Client: The target is the Bacillus subtilis YqfO NIF3/CutA domain: MVQISFYVPEIDLEIVKNAMFDAGAGRYNNYEQCAWQTIGMGQFKPIGDAHPTIGLLDKLEVIKEYKVEMICTDDHLPRALEAMKFAHPYEEIAYTVIKMENQ

The starting minibinder is: LRLNLDGLSPANYRAARWFAEMHRGAVGQRRRLLRRMARDGEISPAQGRRMFRAYRAMMDRKLLRTVDDLR

The two are predicted to dock like this:
């Protein structure tokens, strides 16, 4: 079991979540579509050879976005990440995968 | 959108079909969302059409790139 965390704008939130659920993320026993989400403020500054979808080179961007957390089995993890990356509006996606100890 | 699926292994052909289904689902869901926002007055109908065209163009490019990378 792993926990997947990623960040996404509000308008894309449900699309990305649904793509990951369809790939097998967010399943636990007799429950599906399991996720936690919270609204917050993300920031980044594109630099160097970045080709930003949002913002301008060398300018700090601050945007409202959701943090989403889902659990996933190791078997579904590759497809869940591919689904997230495909459905996500950004070329570079901030995400983490954390191993869960003991079941 | 016209996909060229020639030259793909059987496994990569199945992967391309899977991405195509996700593309269809995402584009459809965005269209419904933007139409609802326009009905609710959050955006104008013209704004909704512009936003949808931009979104679809982005998703079309992503699908074509993804399939090309499977070759």
């Amino acid at each position: 079991m792993v926990q997947i965390s990623f960040y996404v704008p509000e308008i894309d939130l449900e699309i990305v979540k649904n793509a990951m659920f369809d790939a097998g993320a967010g399943r636990y026993n007799n429950y599906e579509q399991c996720a936690w989400q919270t609204i917050g403020m993300g920031q980044f500054k594109p630099i160097g050879d970045a080709h930003p979808t949002i913002g301008l080179l060398d300018k700090l961007e601050v945007i409202k976005e959701y943090k989403v957390e889902m659990i996933c089995t190791d078997d579904h993890l590759p497809r869940a990440l591919e689904a997230m990356k495909f459905a996500h509006p950004y070329e570079e996606i901030a995400y983490t995968v954390i191993k869960m100890e003991n079941q | 959108l016209r996909l060229n699926l020639d030259g793909l292994s059987p496994a990569n052909y199945r992967a391309a079909r899977w991405f195509a289904e996700m593309h269809r689902g995402a584009v459809g869901q965005r269209r419904r969302l933007l139409r609802r926002m326009a009905r609710d007055g959050e955006i104008s109908p013209a704004q909704g059409r512009r936003m949808f065209r931009a979104y679809r163009a982005m998703m079309d490019r992503k699908l074509l790139r993804t399939v090309d990378d499977l070759r």

Consultant: All structures and binding effects here are model predictions, so experiments might show something different.

Client: What does Leu63Gln do to the binder?

Consultant: Predicted binding is reduced. Leu63, in the second helix, packs against target Phe86. Glutamine keeps that contact, but its polar amide is probably a poorer partner for an aromatic ring. The starting design remains the reference, the best so far.

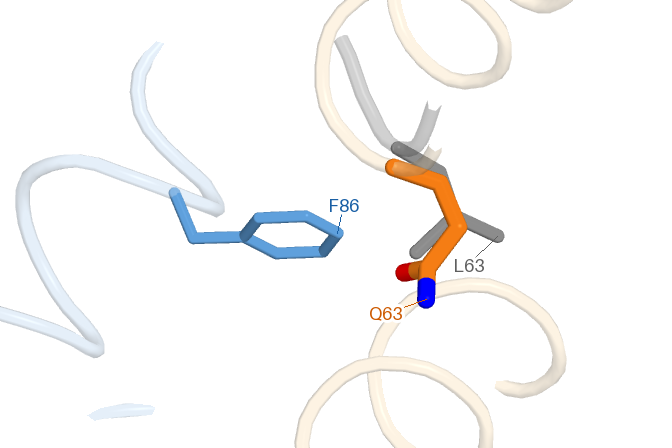
Leu63Gln beside target Phe86, with the old side chain gray, the new one orange and the target blue. These views use one predicted model apiece and draw its polar contacts as dashes; the text follows the consensus of the predictions, so the two can differ.

Client: What about Gly25Lys?

Consultant: It improves predicted binding. Gly25, in the first helix, has no steady target contact, whereas lysine forms a salt bridge with target Asp22. Replacing glycine may also steady the helix. This candidate becomes the reference.

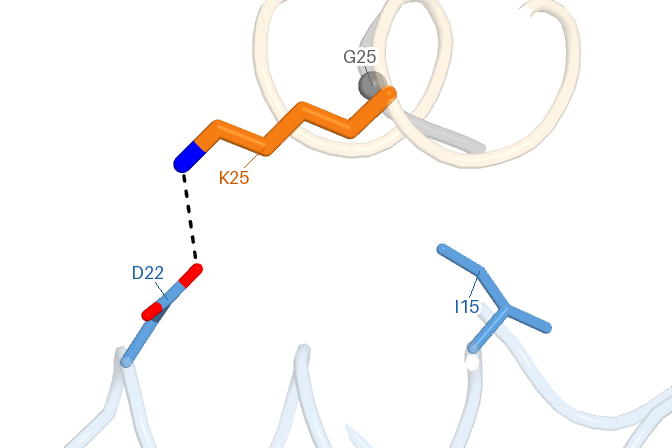
Gly25Lys with target Ile15 and Asp22.

Client: And Leu33Phe/Lys62Ile?

Consultant: Predicted binding is greatly reduced, and no reliable pose emerges. In the reference, Leu33 in the first helix packs against target Ile11. Lys62, in the second, lies against target Phe86 and hydrogen-bonds to the backbone of target Lys85, Phe86 and His88. Isoleucine's side chain cannot make those bonds, though either substitution could contribute.

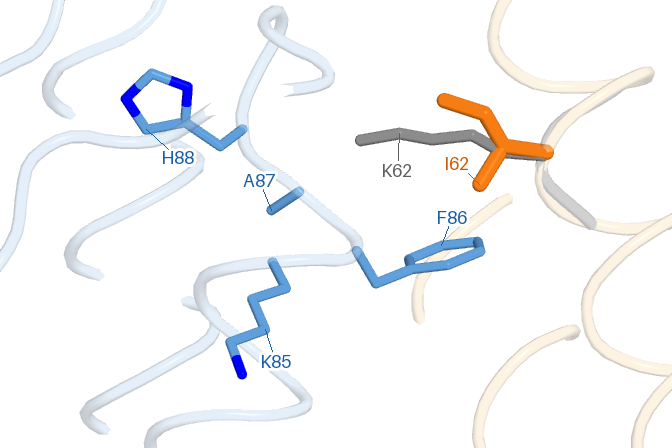
Lys62Ile overlaid on the reference pose, with target Lys85, Phe86 and His88.

Client: How does Leu34Thr/Leu63Val fare?

Consultant: It sharply reduces predicted binding. Leu34 only grazes target Ile11, and threonine has no steady contact. Val63 still meets target Phe86, while binder Trp18 trades target Glu82 for Ala23. The shorter valine may pack less well, but its effect cannot be separated from threonine's.

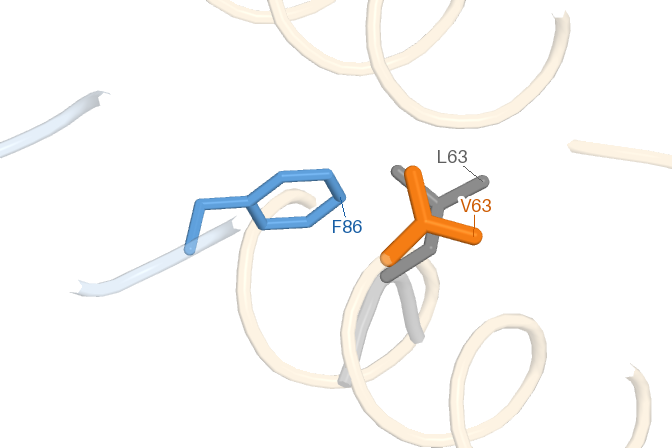
Leu63Val beside target Phe86.

Client: What happens with Met58Leu/Thr66Ile?

Consultant: The pair reduces predicted binding. Both lie in the second helix: Leu58 keeps methionine's contact with target Pro89, and Ile66 packs against target Phe86, which threonine only brushes. These contacts do not explain the decline.

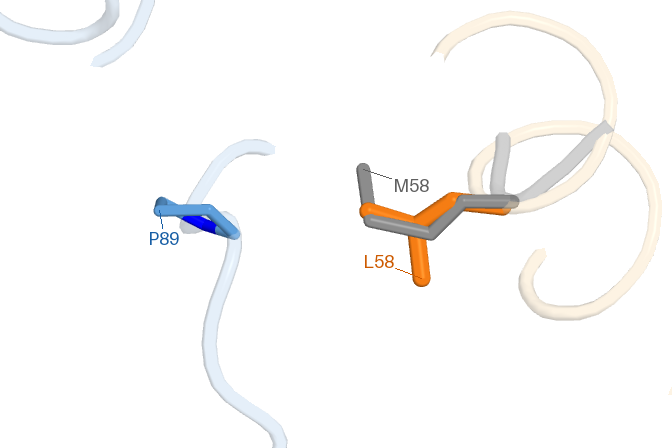
Met58Leu beside target Pro89.

Client: And Leu33Glu/Leu63Tyr?

Consultant: Here predicted binding is much reduced. Glu33 largely gives up leucine's packing against target Ile11, and a carboxylate is a poor match for that hydrocarbon side chain. Tyr63 stays against target Phe86, and binder Trp18 again swaps target Glu82 for Ala23. Either substitution may be responsible.

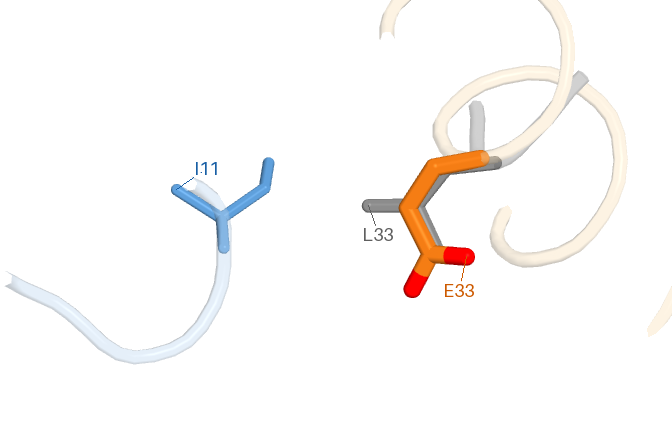
Leu33Glu beside target Ile11.

Client: What does Lys62Glu do?

Consultant: Predicted binding is severely reduced, with no dependable placement of the binder. Lysine donates hydrogen bonds to the target backbone where a helix ends, a spot whose exposed carbonyls typically welcome positive charge. Glutamate offers no donor and would probably be repelled.

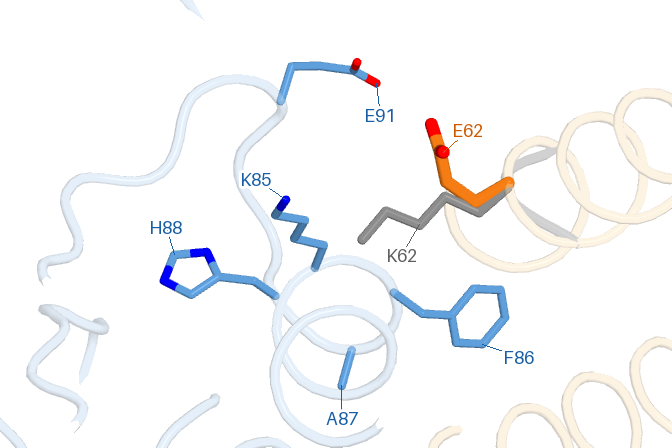
Lys62Glu overlaid on the reference pose, with target Lys85, Phe86, His88 and Glu91.

Client: How about Arg30Trp/Leu63Arg?

Consultant: This greatly reduces predicted binding and leaves the pose uncertain. Arg30, in the first helix, packs against target Ile11 and forms a salt bridge with target Asp12. Tryptophan may be too bulky there, while Arg63 would put a charge where leucine meets target Phe86.

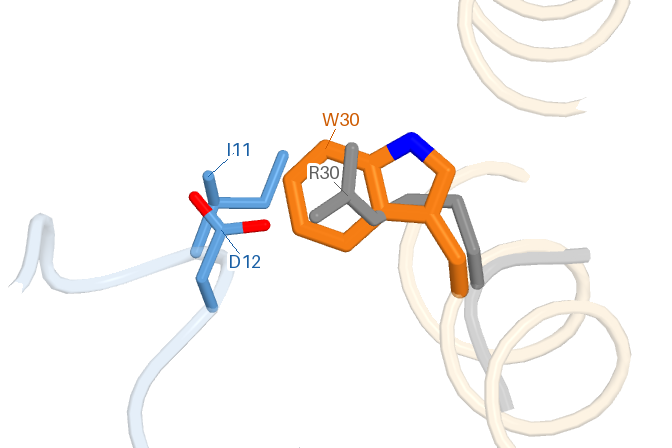
Arg30Trp overlaid on the reference pose, with target Ile11 and Asp12.

Client: And Lys62Leu?

Consultant: Predicted binding is again heavily reduced, without a trustworthy pose. Leucine could in principle pack against target Phe86, but cannot replace lysine's hydrogen bonds. That suggests hydrophobic contact alone is insufficient here.

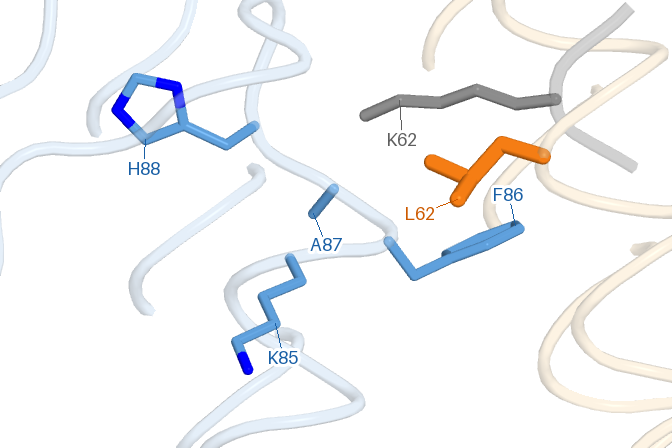
Lys62Leu with target Lys85, Phe86 and His88.

Client: What comes of Phe19Tyr/Met58Arg?

Consultant: Predicted binding is improved. Tyr19, in the first helix, preserves phenylalanine's packing against target Phe86 and adds a hydrogen bond to target Glu82. Arg58 rests against target Pro89 as methionine does, and binder Gln29 gains a hydrogen bond to target Asn18. The added bonds plausibly help, though neither substitution is isolated. Both join Lys25 in the new reference.

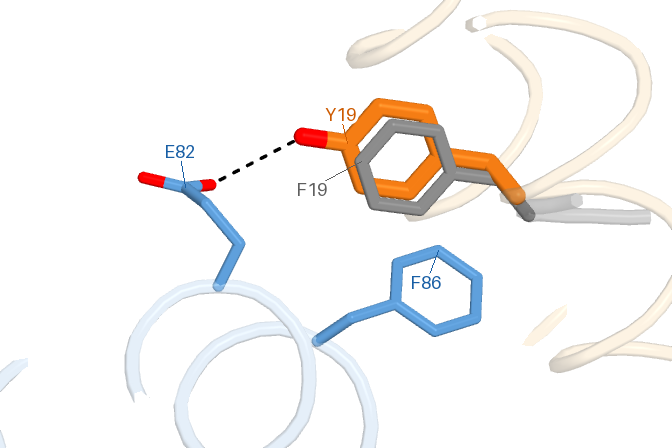
Phe19Tyr with target Glu82 and Phe86.

Client: What about Ala26Lys/Met51Ile?

Consultant: With these, predicted binding is greatly reduced and the binder has no convincing placement. In the reference, Ala26 lightly touches target Ile15, and Met51 lightly touches target Ile11. Lysine may bring charge into a nonpolar patch, or branched isoleucine may disturb the second helix.

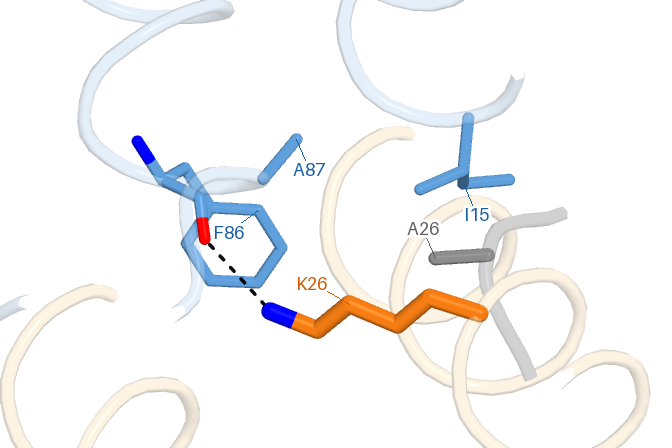
Ala26Lys with target Ile15, Phe86 and Ala87.

Client: And Arg30Leu/Leu63Tyr?

Consultant: The result is a large reduction in predicted binding. Leu30 keeps arginine's packing against target Ile15, but loses the Asp12 salt bridge and both the packing and backbone hydrogen bond to Ile11. Tyr63 still contacts target Phe86. Since both candidates carrying it fare badly, position 30 cannot take sole blame.

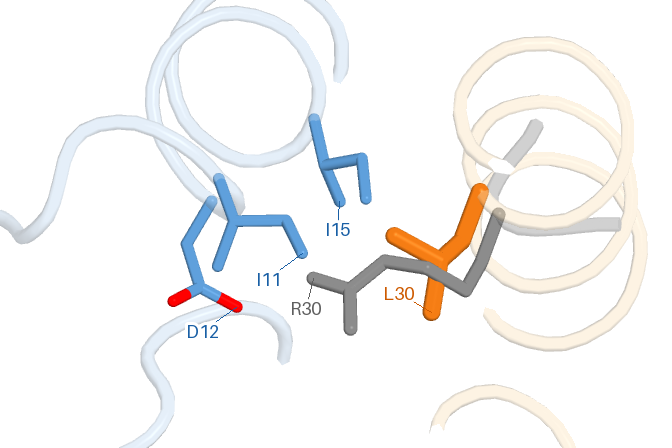
Arg30Leu with target Ile11, Asp12 and Ile15.

Client: How does Arg30Tyr/Lys62Leu do?

Consultant: Predicted binding is strongly reduced, and the pose is unresolved. Tyrosine replaces arginine's flexible chain beside target Ile11 and Ile15, while leucine removes lysine's backbone bonds. Lys62Leu is already very damaging alone, so this says little about Tyr30.

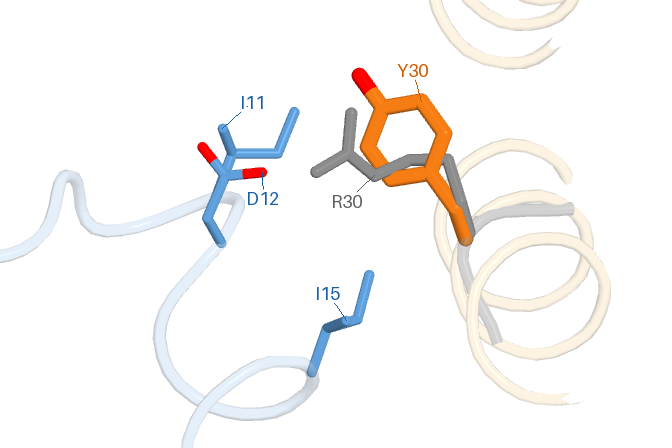
Arg30Tyr overlaid on the reference pose, with target Ile11, Asp12 and Ile15.

Client: What about Tyr19Trp/Lys62Arg?

Consultant: They reduce predicted binding by a wide margin. Trp19 packs against target Glu82, Ala83 and Phe86 but loses tyrosine's hydrogen bond. Arg62 keeps the backbone bonds to target Phe86 and His88, loses the one to Lys85, and gains a salt bridge with Glu91.

Elsewhere, binder Trp18 leaves target Glu82 and Ala83 for Ala23, binder Met22 reaches target Ala19, and binder Arg30 loses target Ile15. The larger side chains may shift the fit at a cost the new contacts cannot repay.

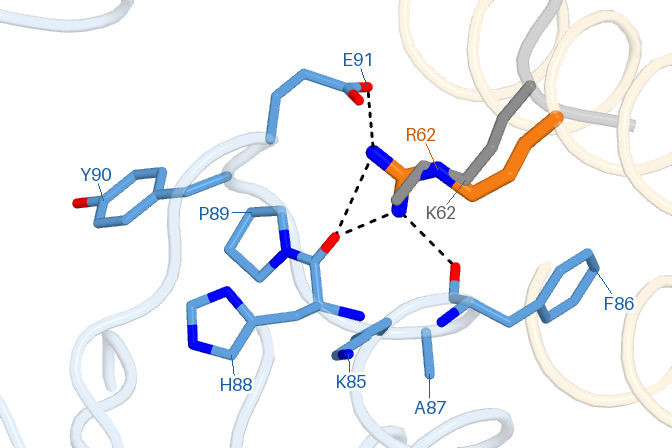
Lys62Arg with target Lys85, Phe86, His88 and Glu91.

Client: And Ala26Val/Met51Leu?

Consultant: Predicted binding is essentially unchanged. Valine turns alanine's light touch on target Ile15 into real packing, while Leu51 loses methionine's marginal contact with target Ile11. The effects may be small or may cancel, and the reference stays.

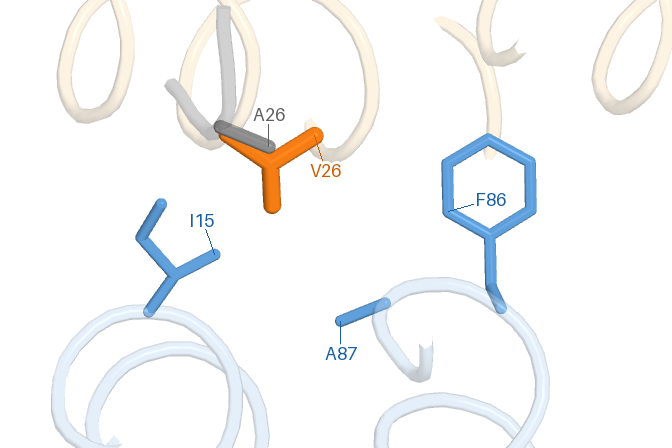
Ala26Val with target Ile15, Phe86 and Ala87.

Client: What does Arg58Ile/Lys62Phe do?

Consultant: It greatly reduces predicted binding, leaving no credible pose. Isoleucine replaces the arginine against target Pro89, and phenylalanine cannot supply lysine's backbone hydrogen bonds. The latter fits the earlier losses at position 62, although Ile58 may contribute.

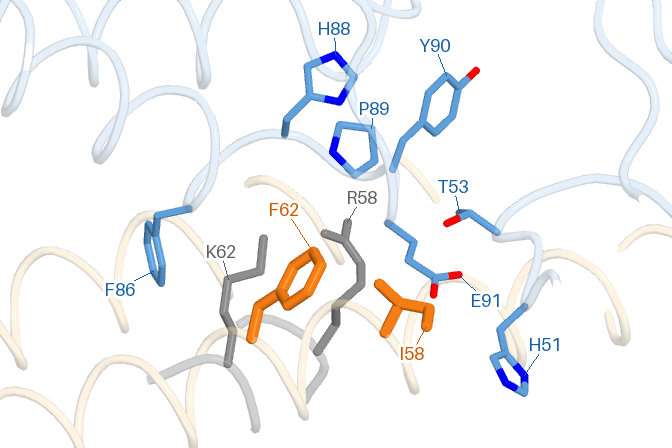
Arg58Ile/Lys62Phe with target Phe86, His88, Pro89 and Glu91.

Client: How about Ala26Ile/Arg30Met?

Consultant: This pair improves predicted binding. Where alanine only skims target Ile15, Ile26 packs against target Ile15, Phe86 and Ala87. Met30 retains arginine's packing against target Ile11 and Ile15, but gives up its backbone hydrogen bond and the Asp12 salt bridge. Fuller nonpolar packing seems to outweigh those losses, though the credit cannot be divided. This becomes the reference.

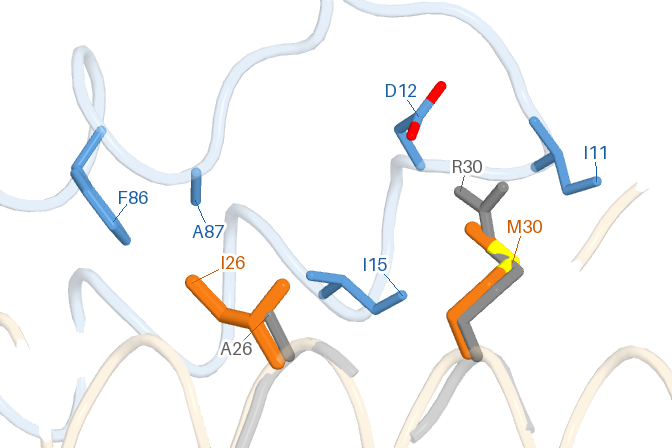
Ala26Ile/Arg30Met with target Ile11, Asp12, Ile15, Phe86 and Ala87.

Client: Which design is best overall?

Consultant: That one, carrying Phe19Tyr/Gly25Lys/Ala26Ile/Arg30Met/Met58Arg. Its predicted binding is greatly improved over the start, and its interface is modelled with confidence.

Its sequence is: LRLNLDGLSPANYRAARWYAEMHRKIVGQMRRLLRRMARDGEISPAQGRRMFRAYRARMDRKLLRTVDDLR

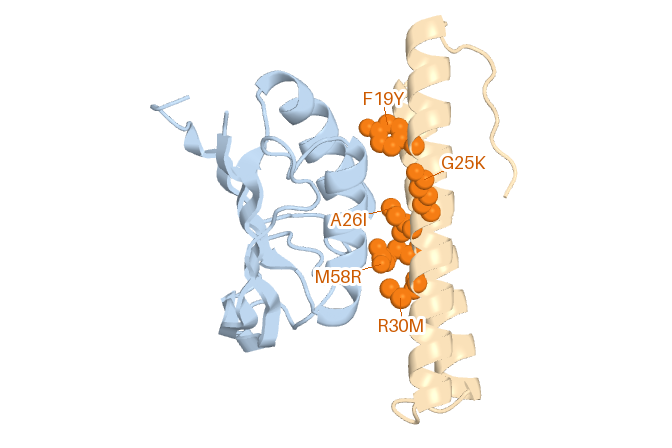
The final complex, with the target pale blue, the binder pale orange and the substituted side chains as orange spheres.

Client: What does this target want from a binder?

Consultant: The predictions favor nonpolar and aromatic packing around target Phe86, supplied by binder Tyr19, Met22, His23, Ile26, Met59 and Leu63. Beside it, they favor Lys62, which hydrogen-bonds to the backbone of target Lys85, Phe86 and His88. Target Ile11 and Ile15 suit aliphatic partners such as Ile26, Met30 and Leu33, while binder Trp18 covers target Arg79, Glu82 and Ala83, and binder Arg58 rests on target Pro89.

Around this core, the favored design pairs binder Lys25 with target Asp22, Tyr19 with Glu82, Gln29 with Asn18, and Arg65 with Glu91. The salt bridge to target Asp12 appears dispensable, at least with Ile26 and Met30 together.

The predictions argue most clearly against an acidic or hydrophobic residue at binder position 62, and no replacement of Leu63 appears in an improved candidate. Charge at 26 or 33 and aromatic bulk at 30 also look unfavorable, though that evidence comes only from paired substitutions.